The target was a DUF1488 domain-containing protein from Mesorhizobium.

Target sequence: MARIAYCTTIRDELLNIDVLPDFECEVVVSVERDGYIAIDAVYRDGKSLAFGTEFTKSVAADVANHAEIDLNTPGNFYREQALAKEAA

Starting nanobody, numbered sequentially along the chain: QVQLVESGGGSVQAGGSLRLSCAASGRASDIYVEAWFRQAPGKERENVAVIVFVFDSTYYAESVKGRFTISRDNAKNTVYLQMNSLKPEDTAVYYCAASSRVETDDGGYVRSAYWGQGTQVTVSS

Structure prediction before any mutation:
């Protein structure tokens, strides 16, 4: 498992605004047997977002969705970091 | 079911200050974000400021940074927009908006948006 600094923007589509622009966090990832990279957890300031309010849990889900796309996209910056950390 | 009521608009001279209020009633505890928007005559509505109810997060349009401050009084379910150093270009109808997330029985979320009726701000030179 690897822990990666990750940055993404969380939007509210109904108001058409950025809610958390350039949201900095850490994602815990694992590489599955077929090479797929799974998101196991999302942390902000050392605290898991899964153990907060319903809003922080929904932010964790949004971040995980964004990260899952990035980490499974060939050539993506975060994908390269994740693969390098798992190889070490 | 959330109702938002704006107040505090009016007319001021350039360089002056106003404080807008947005009082939320109904199921206000479901709100996670409130925002101020404005619409000047002949222009599209634009986001001015955002307050997220966690992470101590606030955000501002570049045109108002350093002059406007958004804040929240949790006990009153009220969000404020303090507007300082007002310019004629700030003349607009100001709208309060909020978004909520409510968990469904299947573990998903229903998202809803709410808008106030608007309050006029007029800044004279």
């Amino acid at each position: 498992m690897a822990r990666i600094a990750y940055c993404t923007t969380i939007r509210d589509e109904l108001l058409n605004i950025d809610v958390l622009p350039d949201f900095e966090c850490e994602v815990v990832v694992s590489v599955e047997r077929d090479g797929y990279i799974a998101i196991d957890a999302v942390y902000r300031d050392g605290k898991s977002l899964a153990f907060g309010t319903e809003f922080t849990k929904s932010v964790a889900a949004d971040v995980a969705n964004h990260a899952e796309i990035d980490l499974n996209t060939p050539g993506n910056f975060y994908r390269e970091q994740a693969l390098a950390k798992e190889a070490a | 079911q959330v109702q938002l009521v704006e107040s505090g608009g009016g007319s001021v001279q350039a360089g002056g200050s106003l404080r807008l209020s947005c009082a939320a009633s109904g199921r206000a505890s479901d709100i996670y974000v409130e925002a101020w928007f404005r619409q000047a005559p002949g222009k599209e509505r634009e986001n001015v400021a955002v307050i997220v109810f966690v992470f101590d997060s606030t955000y501002y349009a570049e045109s108002v940074k350093g002059r406007f401050t958004i804040s929240r009084d949790n006990a009153k379910n009220t969000v404020y927009l303090q507007m300082n150093s007002l310019k004629p270009e700030d003349t607009a109808v100001y709208y309060c908006a909020a978004s909520s997330r409510v968990e469904t029985d299947d573990g998903g979320y229903v998202r809803s948006a709410y808008w106030g009726q608007g309050t006029q701000v007029t800044v004279s030179s």

All structures and outcomes described here were predicted by computation, and none was measured in an experiment.

Round 1 tried Y109L in the binder's CDR3, and the substitution was computed to be neutral. Tyr109 had hydrogen-bonded to target Glu54 and rested against Ser58, whereas leucine found no lasting partner. Elsewhere, binder Phe55 gained contact with target Arg44 and Phe55. The tyrosine's interactions appeared dispensable in this setting, and the starting design remained the current lead.

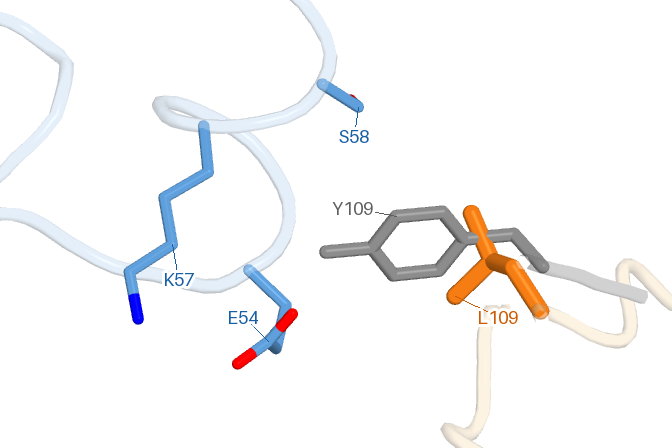
Y109L is shown with the old side chain in gray, the new one in orange and target Glu54, Lys57 and Ser58 in blue. Only one of the repeated predictions is pictured each time, with dashes for its possible hydrogen bonds; some don't hold up in repeat predictions, and the text doesn't count them.

In round 2, V54D/E103R/A113S was computed to be favorable and became the current lead. In CDR2, Val54 had touched only target Phe55; aspartate kept that contact, reached Thr56 and hydrogen-bonded to Thr53. In CDR3, Glu103 had sat near the like-charged target Glu54, and arginine turned that pairing into a salt bridge. Ser113 lay against target Leu14, as alanine had. The charge reversal and the new hydrogen bond were plausible sources of the gain, but neither was tested alone.

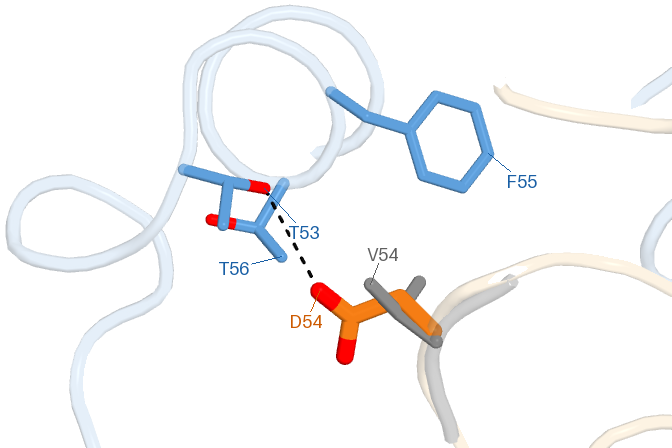
V54D is shown beside target Thr53, Phe55 and Thr56.

Round 3 made S99T in CDR3, with no computed advantage or penalty. Threonine preserved serine's hydrogen bond to target Asp12 and its contact with Leu15, and the bulkier side chain also pressed against Asp12 and Leu14. Binder Tyr32, however, lost its own hydrogen bond to Asp12, which may have offset the added packing. Ser99 was retained.

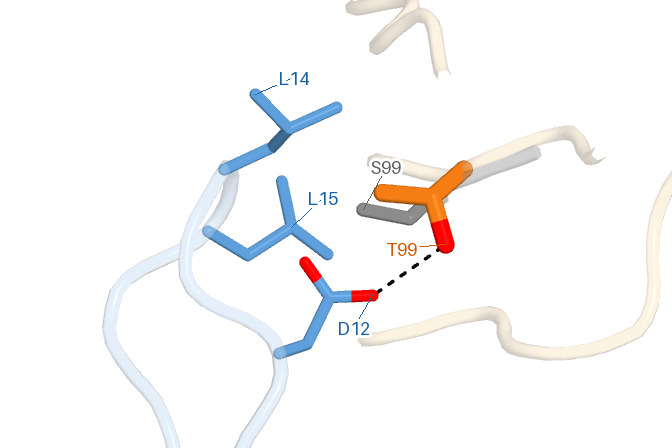
S99T is shown among target Asp12, Leu14 and Leu15.

The round 4 combination, S57G/Y59F/S99D, was computed to be unfavorable and was dropped. Asp99 replaced a hydrogen bond to target Asp12 with a nearby negative charge, and binder Tyr32 also lost its bond to that residue. In CDR2, Phe59 kept tyrosine's contact with target Pro21 but not Val19, while position 57 stayed marginal. Repulsion between the aspartates was a likely contributor, although its share could not be separated.

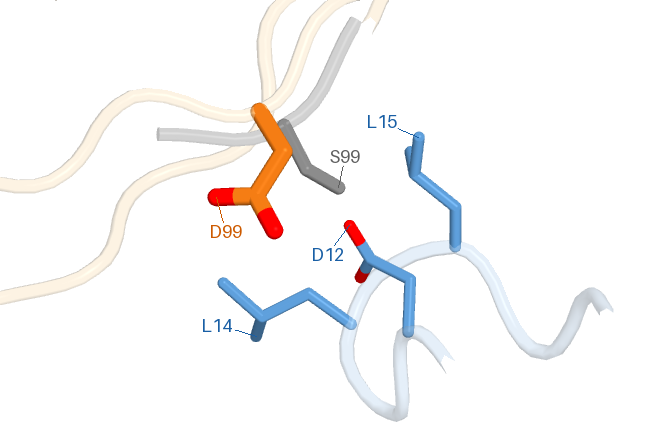
S99D is drawn with target Asp12, Leu14 and Leu15.

A98V, in round 5, was computed to be neutral and was not adopted. This CDR3 position only grazed target Leu15 as either alanine or valine, so the extra hydrophobic bulk bought no direct packing. Neighboring binder Ala97 lost its contact with Leu15, while Tyr109 gained a hydrogen bond to the backbone of target Glu54.

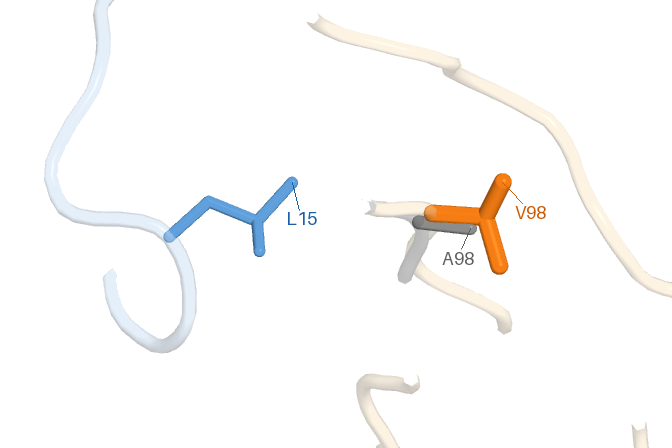
A98V is shown near target Leu15.

Round 6 introduced R111Y in CDR3 and was computed to make little difference. Arg111 had skimmed target Glu13 and Leu14, and the tyrosine settled against Leu14. An aromatic ring is a reasonable partner for leucine, but the closer contact brought no evident benefit, and the current lead stood.

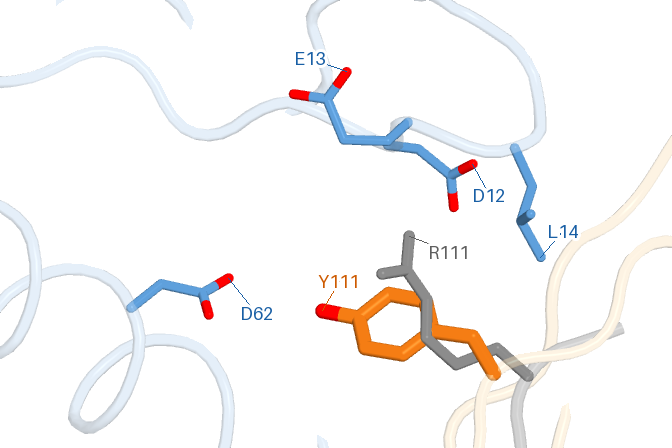
R111Y is shown with target Asp12, Glu13, Leu14 and Asp62.

For V50L/Y59P/S99N in round 7, the computed effect was strongly unfavorable. In CDR2, Leu50 kept target Ile17 and added Val19, while Pro59 kept Pro21 and gave up Val19. Asn99 still hydrogen-bonded to target Asp12. Binder Val33, Ala97 and Ser113 lost their respective contacts with target Val19, Leu15 and Leu14. These shifts did not clearly explain so large a penalty. Proline may have distorted the binder's backbone, but it was not tried alone, and the whole set was discarded.

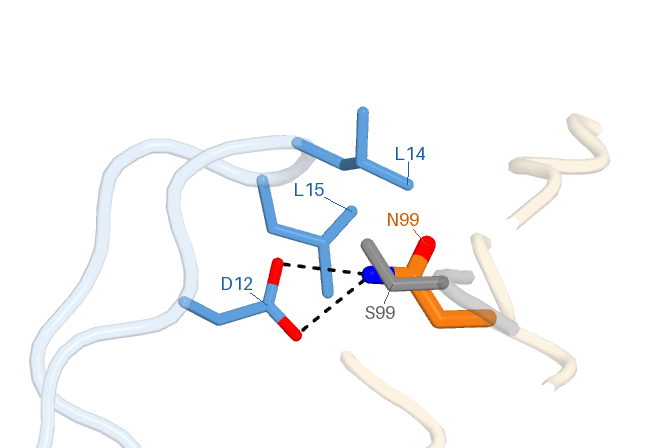
S99N appears alongside target Asp12, Leu14 and Leu15.

Round 8 tested S113D, which was computed to be neutral. Aspartate lay against target Leu14 just as serine had, although binder Ala97 slipped away from Leu15. This CDR3 position seemed to tolerate a charge without making use of it, and serine stayed.

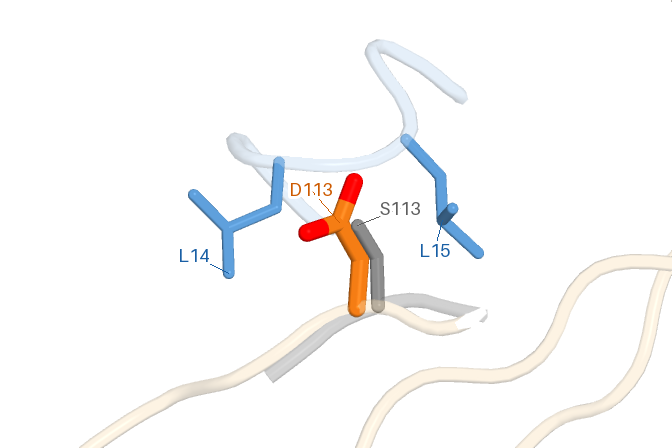
S113D is shown next to target Leu14 and Leu15.

In round 9, Y32F/S99M/Y109L was computed to be unfavorable and was set aside. Each substitution removed a hydrogen-bonding hydroxyl: those of Tyr32 in CDR1 and Ser99 had engaged target Asp12, and that of Tyr109 had engaged Glu54. Phe32 instead met target Thr53 as well as Phe55, Met99 spread across Asp12, Leu15 and Phe55, and Leu109 hardly reached Ser58. Since Y109L had been neutral in the starting design, depriving Asp12 of its polar partners was the likelier cause.

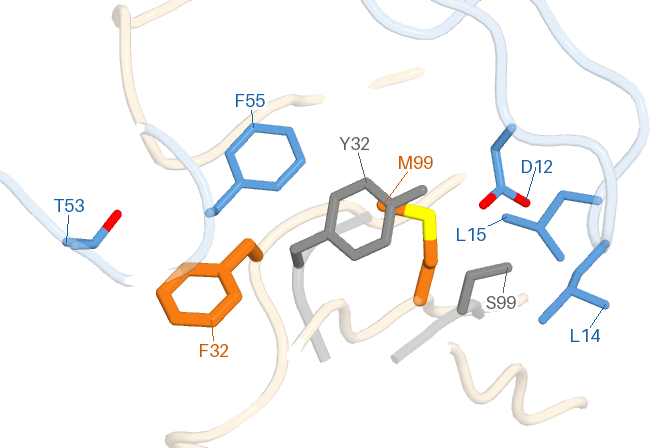
S99M and Y32F are shown with target Asp12, Leu14, Leu15, Thr53 and Phe55.

A97W, the round 10 substitution, was computed to be strongly unfavorable and was rejected. Ala97, at the base of CDR3, had fitted against target Leu15. With tryptophan there, the binding arrangement could not be modelled reliably, suggesting that the large indole did not fit the space occupied by a methyl group.

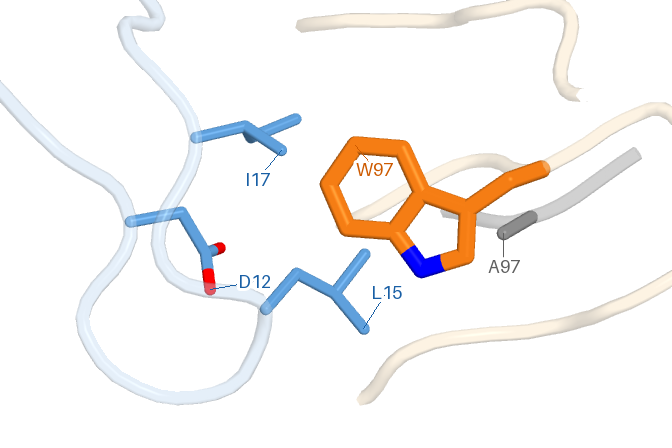
A97W is drawn with target Asp12, Leu15 and Ile17.

Round 11 brought S112G, and the computed result was neutral. Both serine and glycine at this CDR3 position merely brushed target Leu14, though adjacent binder Arg111 came into fuller contact with it. The serine side chain apparently contributed little, and the current lead was unchanged.

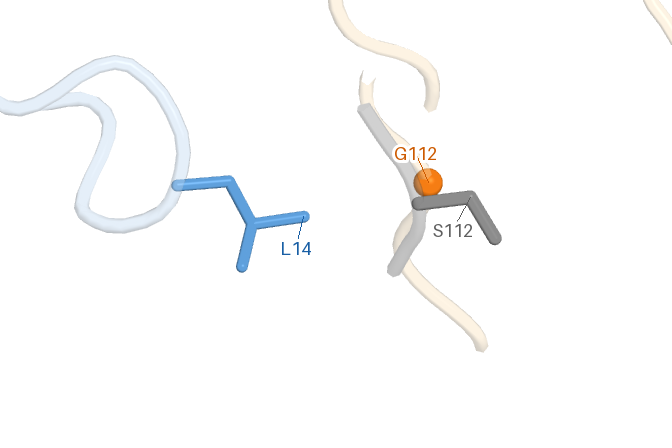
S112G is shown near target Leu14.

The round 12 set, D54N/R101S/S113L, was computed to be unfavorable and was not carried forward. Asn54 reproduced aspartate's contacts, including the hydrogen bond to target Thr53. In CDR3, Ser101 gave up arginine's hydrogen bond to target Ser58 and salt bridge with Asp62, forming nothing steady in return. Leu113 extended from target Leu14 onto Leu15, while binder Ala97 and framework Trp115 lost Leu15 and framework Phe37 gained it. Either the shortened side chain at 101 or the rearrangement around Leu15 could have been responsible.

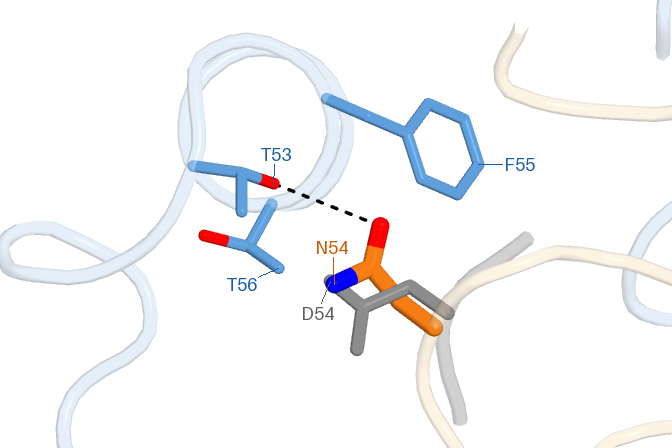
D54N is shown beside target Thr53, Phe55 and Thr56.

Round 13 tried R101L, which was computed to be favorable and joined the round 2 substitutions in the current lead. Leucine surrendered arginine's interactions with target Ser58 and Asp62 and leaned against Glu54 instead. Binder Tyr109 also closed in on Glu54, Tyr32 on target Asp12, and Tyr59 on target Leu20. The salt bridge with Asp62 was therefore not required. A medium-sized nonpolar side chain may have seated the loop better against the target helix, without the cost of partly desolvating a charge.

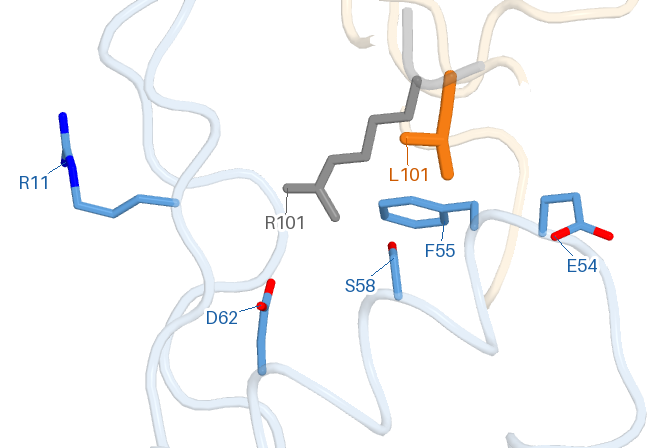
R101L is shown with target Arg11, Glu54, Phe55, Ser58 and Asp62.

In round 14, V33K/A98K/S99L was computed to be strongly unfavorable and was discarded. In the current lead, Val33 of CDR1 had rested on target Val19, Ala98 had lain at the edge of Leu15, and Ser99 had hydrogen-bonded to Asp12. The variant gave no dependable structure of the complex. Long, charged lysines near hydrophobic residues and a leucine facing a carboxylate were all plausible mismatches, but none could be singled out.

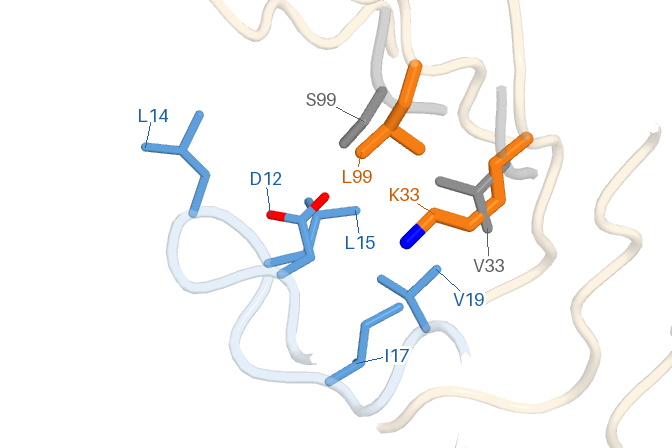
V33K and S99L are drawn with target Asp12, Leu14, Leu15, Ile17 and Val19.

A97M followed in round 15 and was computed to be unfavorable. Methionine maintained alanine's contact with target Leu15, but binder Trp115 lost that same leucine, and the packing of Tyr32 against target Asp12 and Tyr59 against Leu20 disappeared. Together with A97W, this suggested a tight site where added bulk disturbed the neighbors. Alanine was kept.

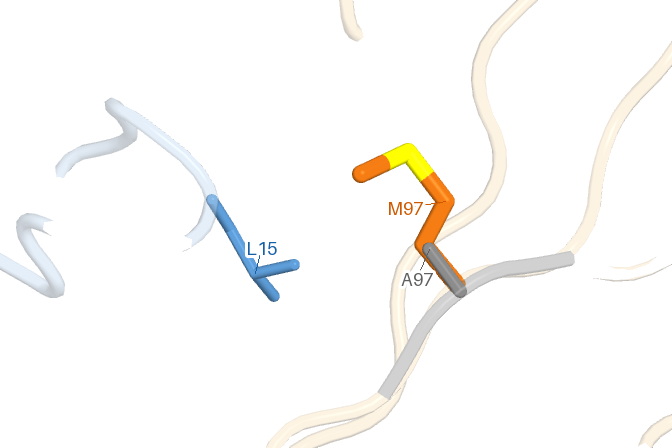
A97M is shown next to target Leu15.

Round 16 combined V52Y/F55Y/S57F in CDR2, a set computed to be strongly unfavorable. Binder Val52 had nestled against target Val19, Leu20 and Phe55, and binder Phe55 had been surrounded by target Leu20, Phe23, Arg44, Leu49, Phe55 and Thr56. Ser57 had only approached Leu20. The variant could not be placed on the target with confidence and was dropped. The added rings and hydroxyls may have overfilled this largely hydrophobic patch.

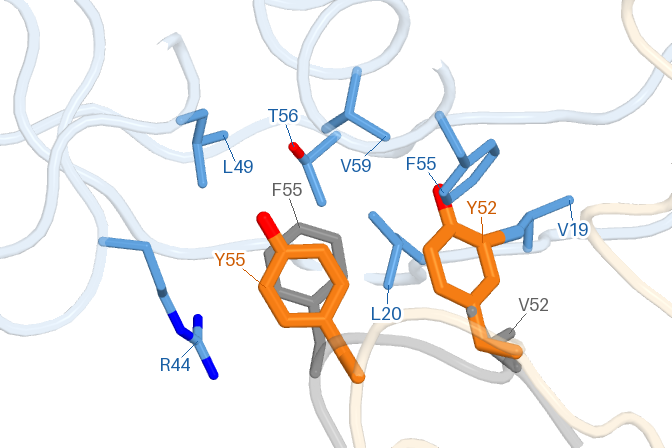
F55Y and V52Y are shown among target Val19, Leu20, Arg44, Leu49, Phe55, Thr56 and Val59.

With A98N in round 17, the computed effect was unfavorable, so Ala98 stayed. Asparagine made as little contact with target Leu15 as alanine had, but binder Tyr32 lost both its hydrogen bond and its packing with target Asp12, and Ala97 lost Leu15. Because valine had been tolerated here, an indirect disturbance of the loop by the polar amide seemed more likely than a simple lack of room.

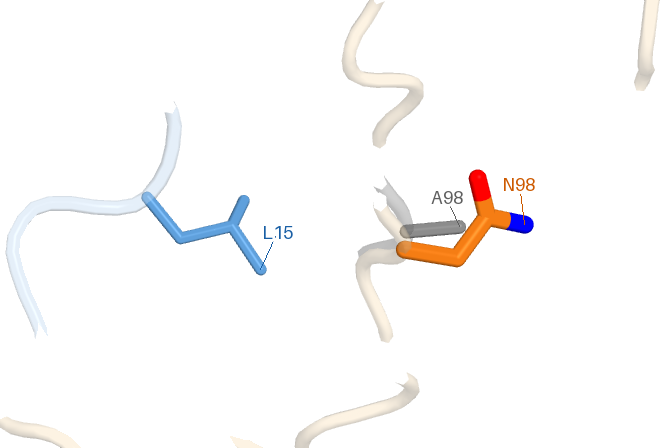
A98N is drawn near target Leu15.

Round 18 tested S112E, which was computed to be neutral and was not retained. Glutamate, like serine, scarcely met target Leu14, and no other contacts changed. As with glycine earlier, the result pointed to a permissive position on the rim of the interface.

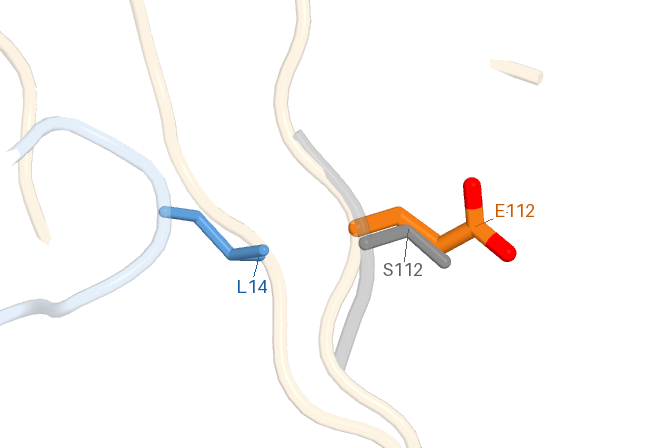
S112E appears beside target Leu14.

R111Q, in round 19, was computed to be about even with the current lead, which remained in place. In that lead, Arg111 had hydrogen-bonded to target Ser58. Glutamine lay against Leu14 instead, and binder Tyr32 lost its packing with target Asp12. The bond to Ser58 thus appeared replaceable.

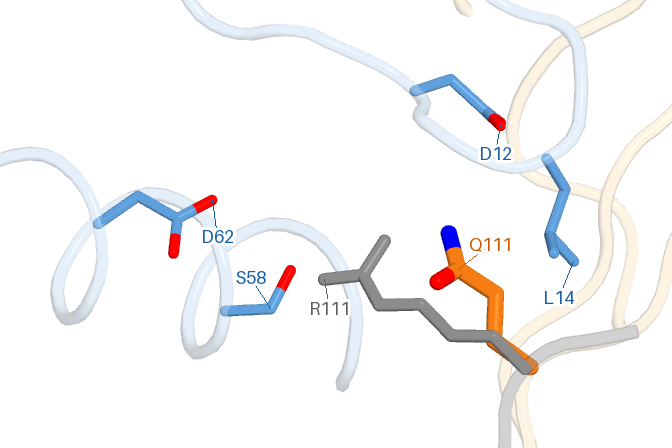
R111Q is shown with target Asp12, Leu14, Ser58 and Asp62.

The best design overall carried V54D/R101L/E103R/A113S. It was computed to be favorable relative to the start, and its interface was predicted with moderate confidence.

Final sequence: QVQLVESGGGSVQAGGSLRLSCAASGRASDIYVEAWFRQAPGKERENVAVIVFDFDSTYYAESVKGRFTISRDNAKNTVYLQMNSLKPEDTAVYYCAASSLVRTDDGGYVRSSYWGQGTQVTVSS

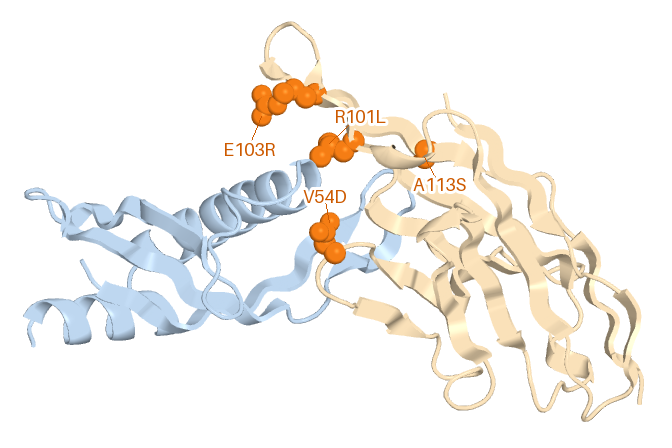
The whole final complex is shown with the target in pale blue, the binder in pale orange and the side chains that differ from the start as orange spheres.

Taken together, the predictions favored a binder that covered the target's hydrophobic residues without crowding them. Binder Phe55 and the compact Val52 occupied the patch around target Leu20 and Phe55, flanked by Val33 on target Val19 and Tyr59 on Leu20 and Pro21. Binder Phe37, Asn47 and Val50 covered target Ile17, while a small Ala97 shared Leu15 with Trp115. Around this core, the preferred design offered hydroxyl groups at binder positions 32 and 99 for target Asp12, a short hydrogen-bonding side chain at 54 for Thr53, and leucine at 101 with a positive charge at 103 beside target Glu54.

Binder positions 109, 111, 112 and 113 tolerated the single substitutions tried but gained nothing from them. The predictions argued most directly against bulk at 97 and asparagine at 98. With less certainty, because the substitutions came in groups, they also argued against an acidic or nonpolar residue at 99, lysines at 33 and 98, proline at 59, and larger aromatic side chains at 52, 55 and 57.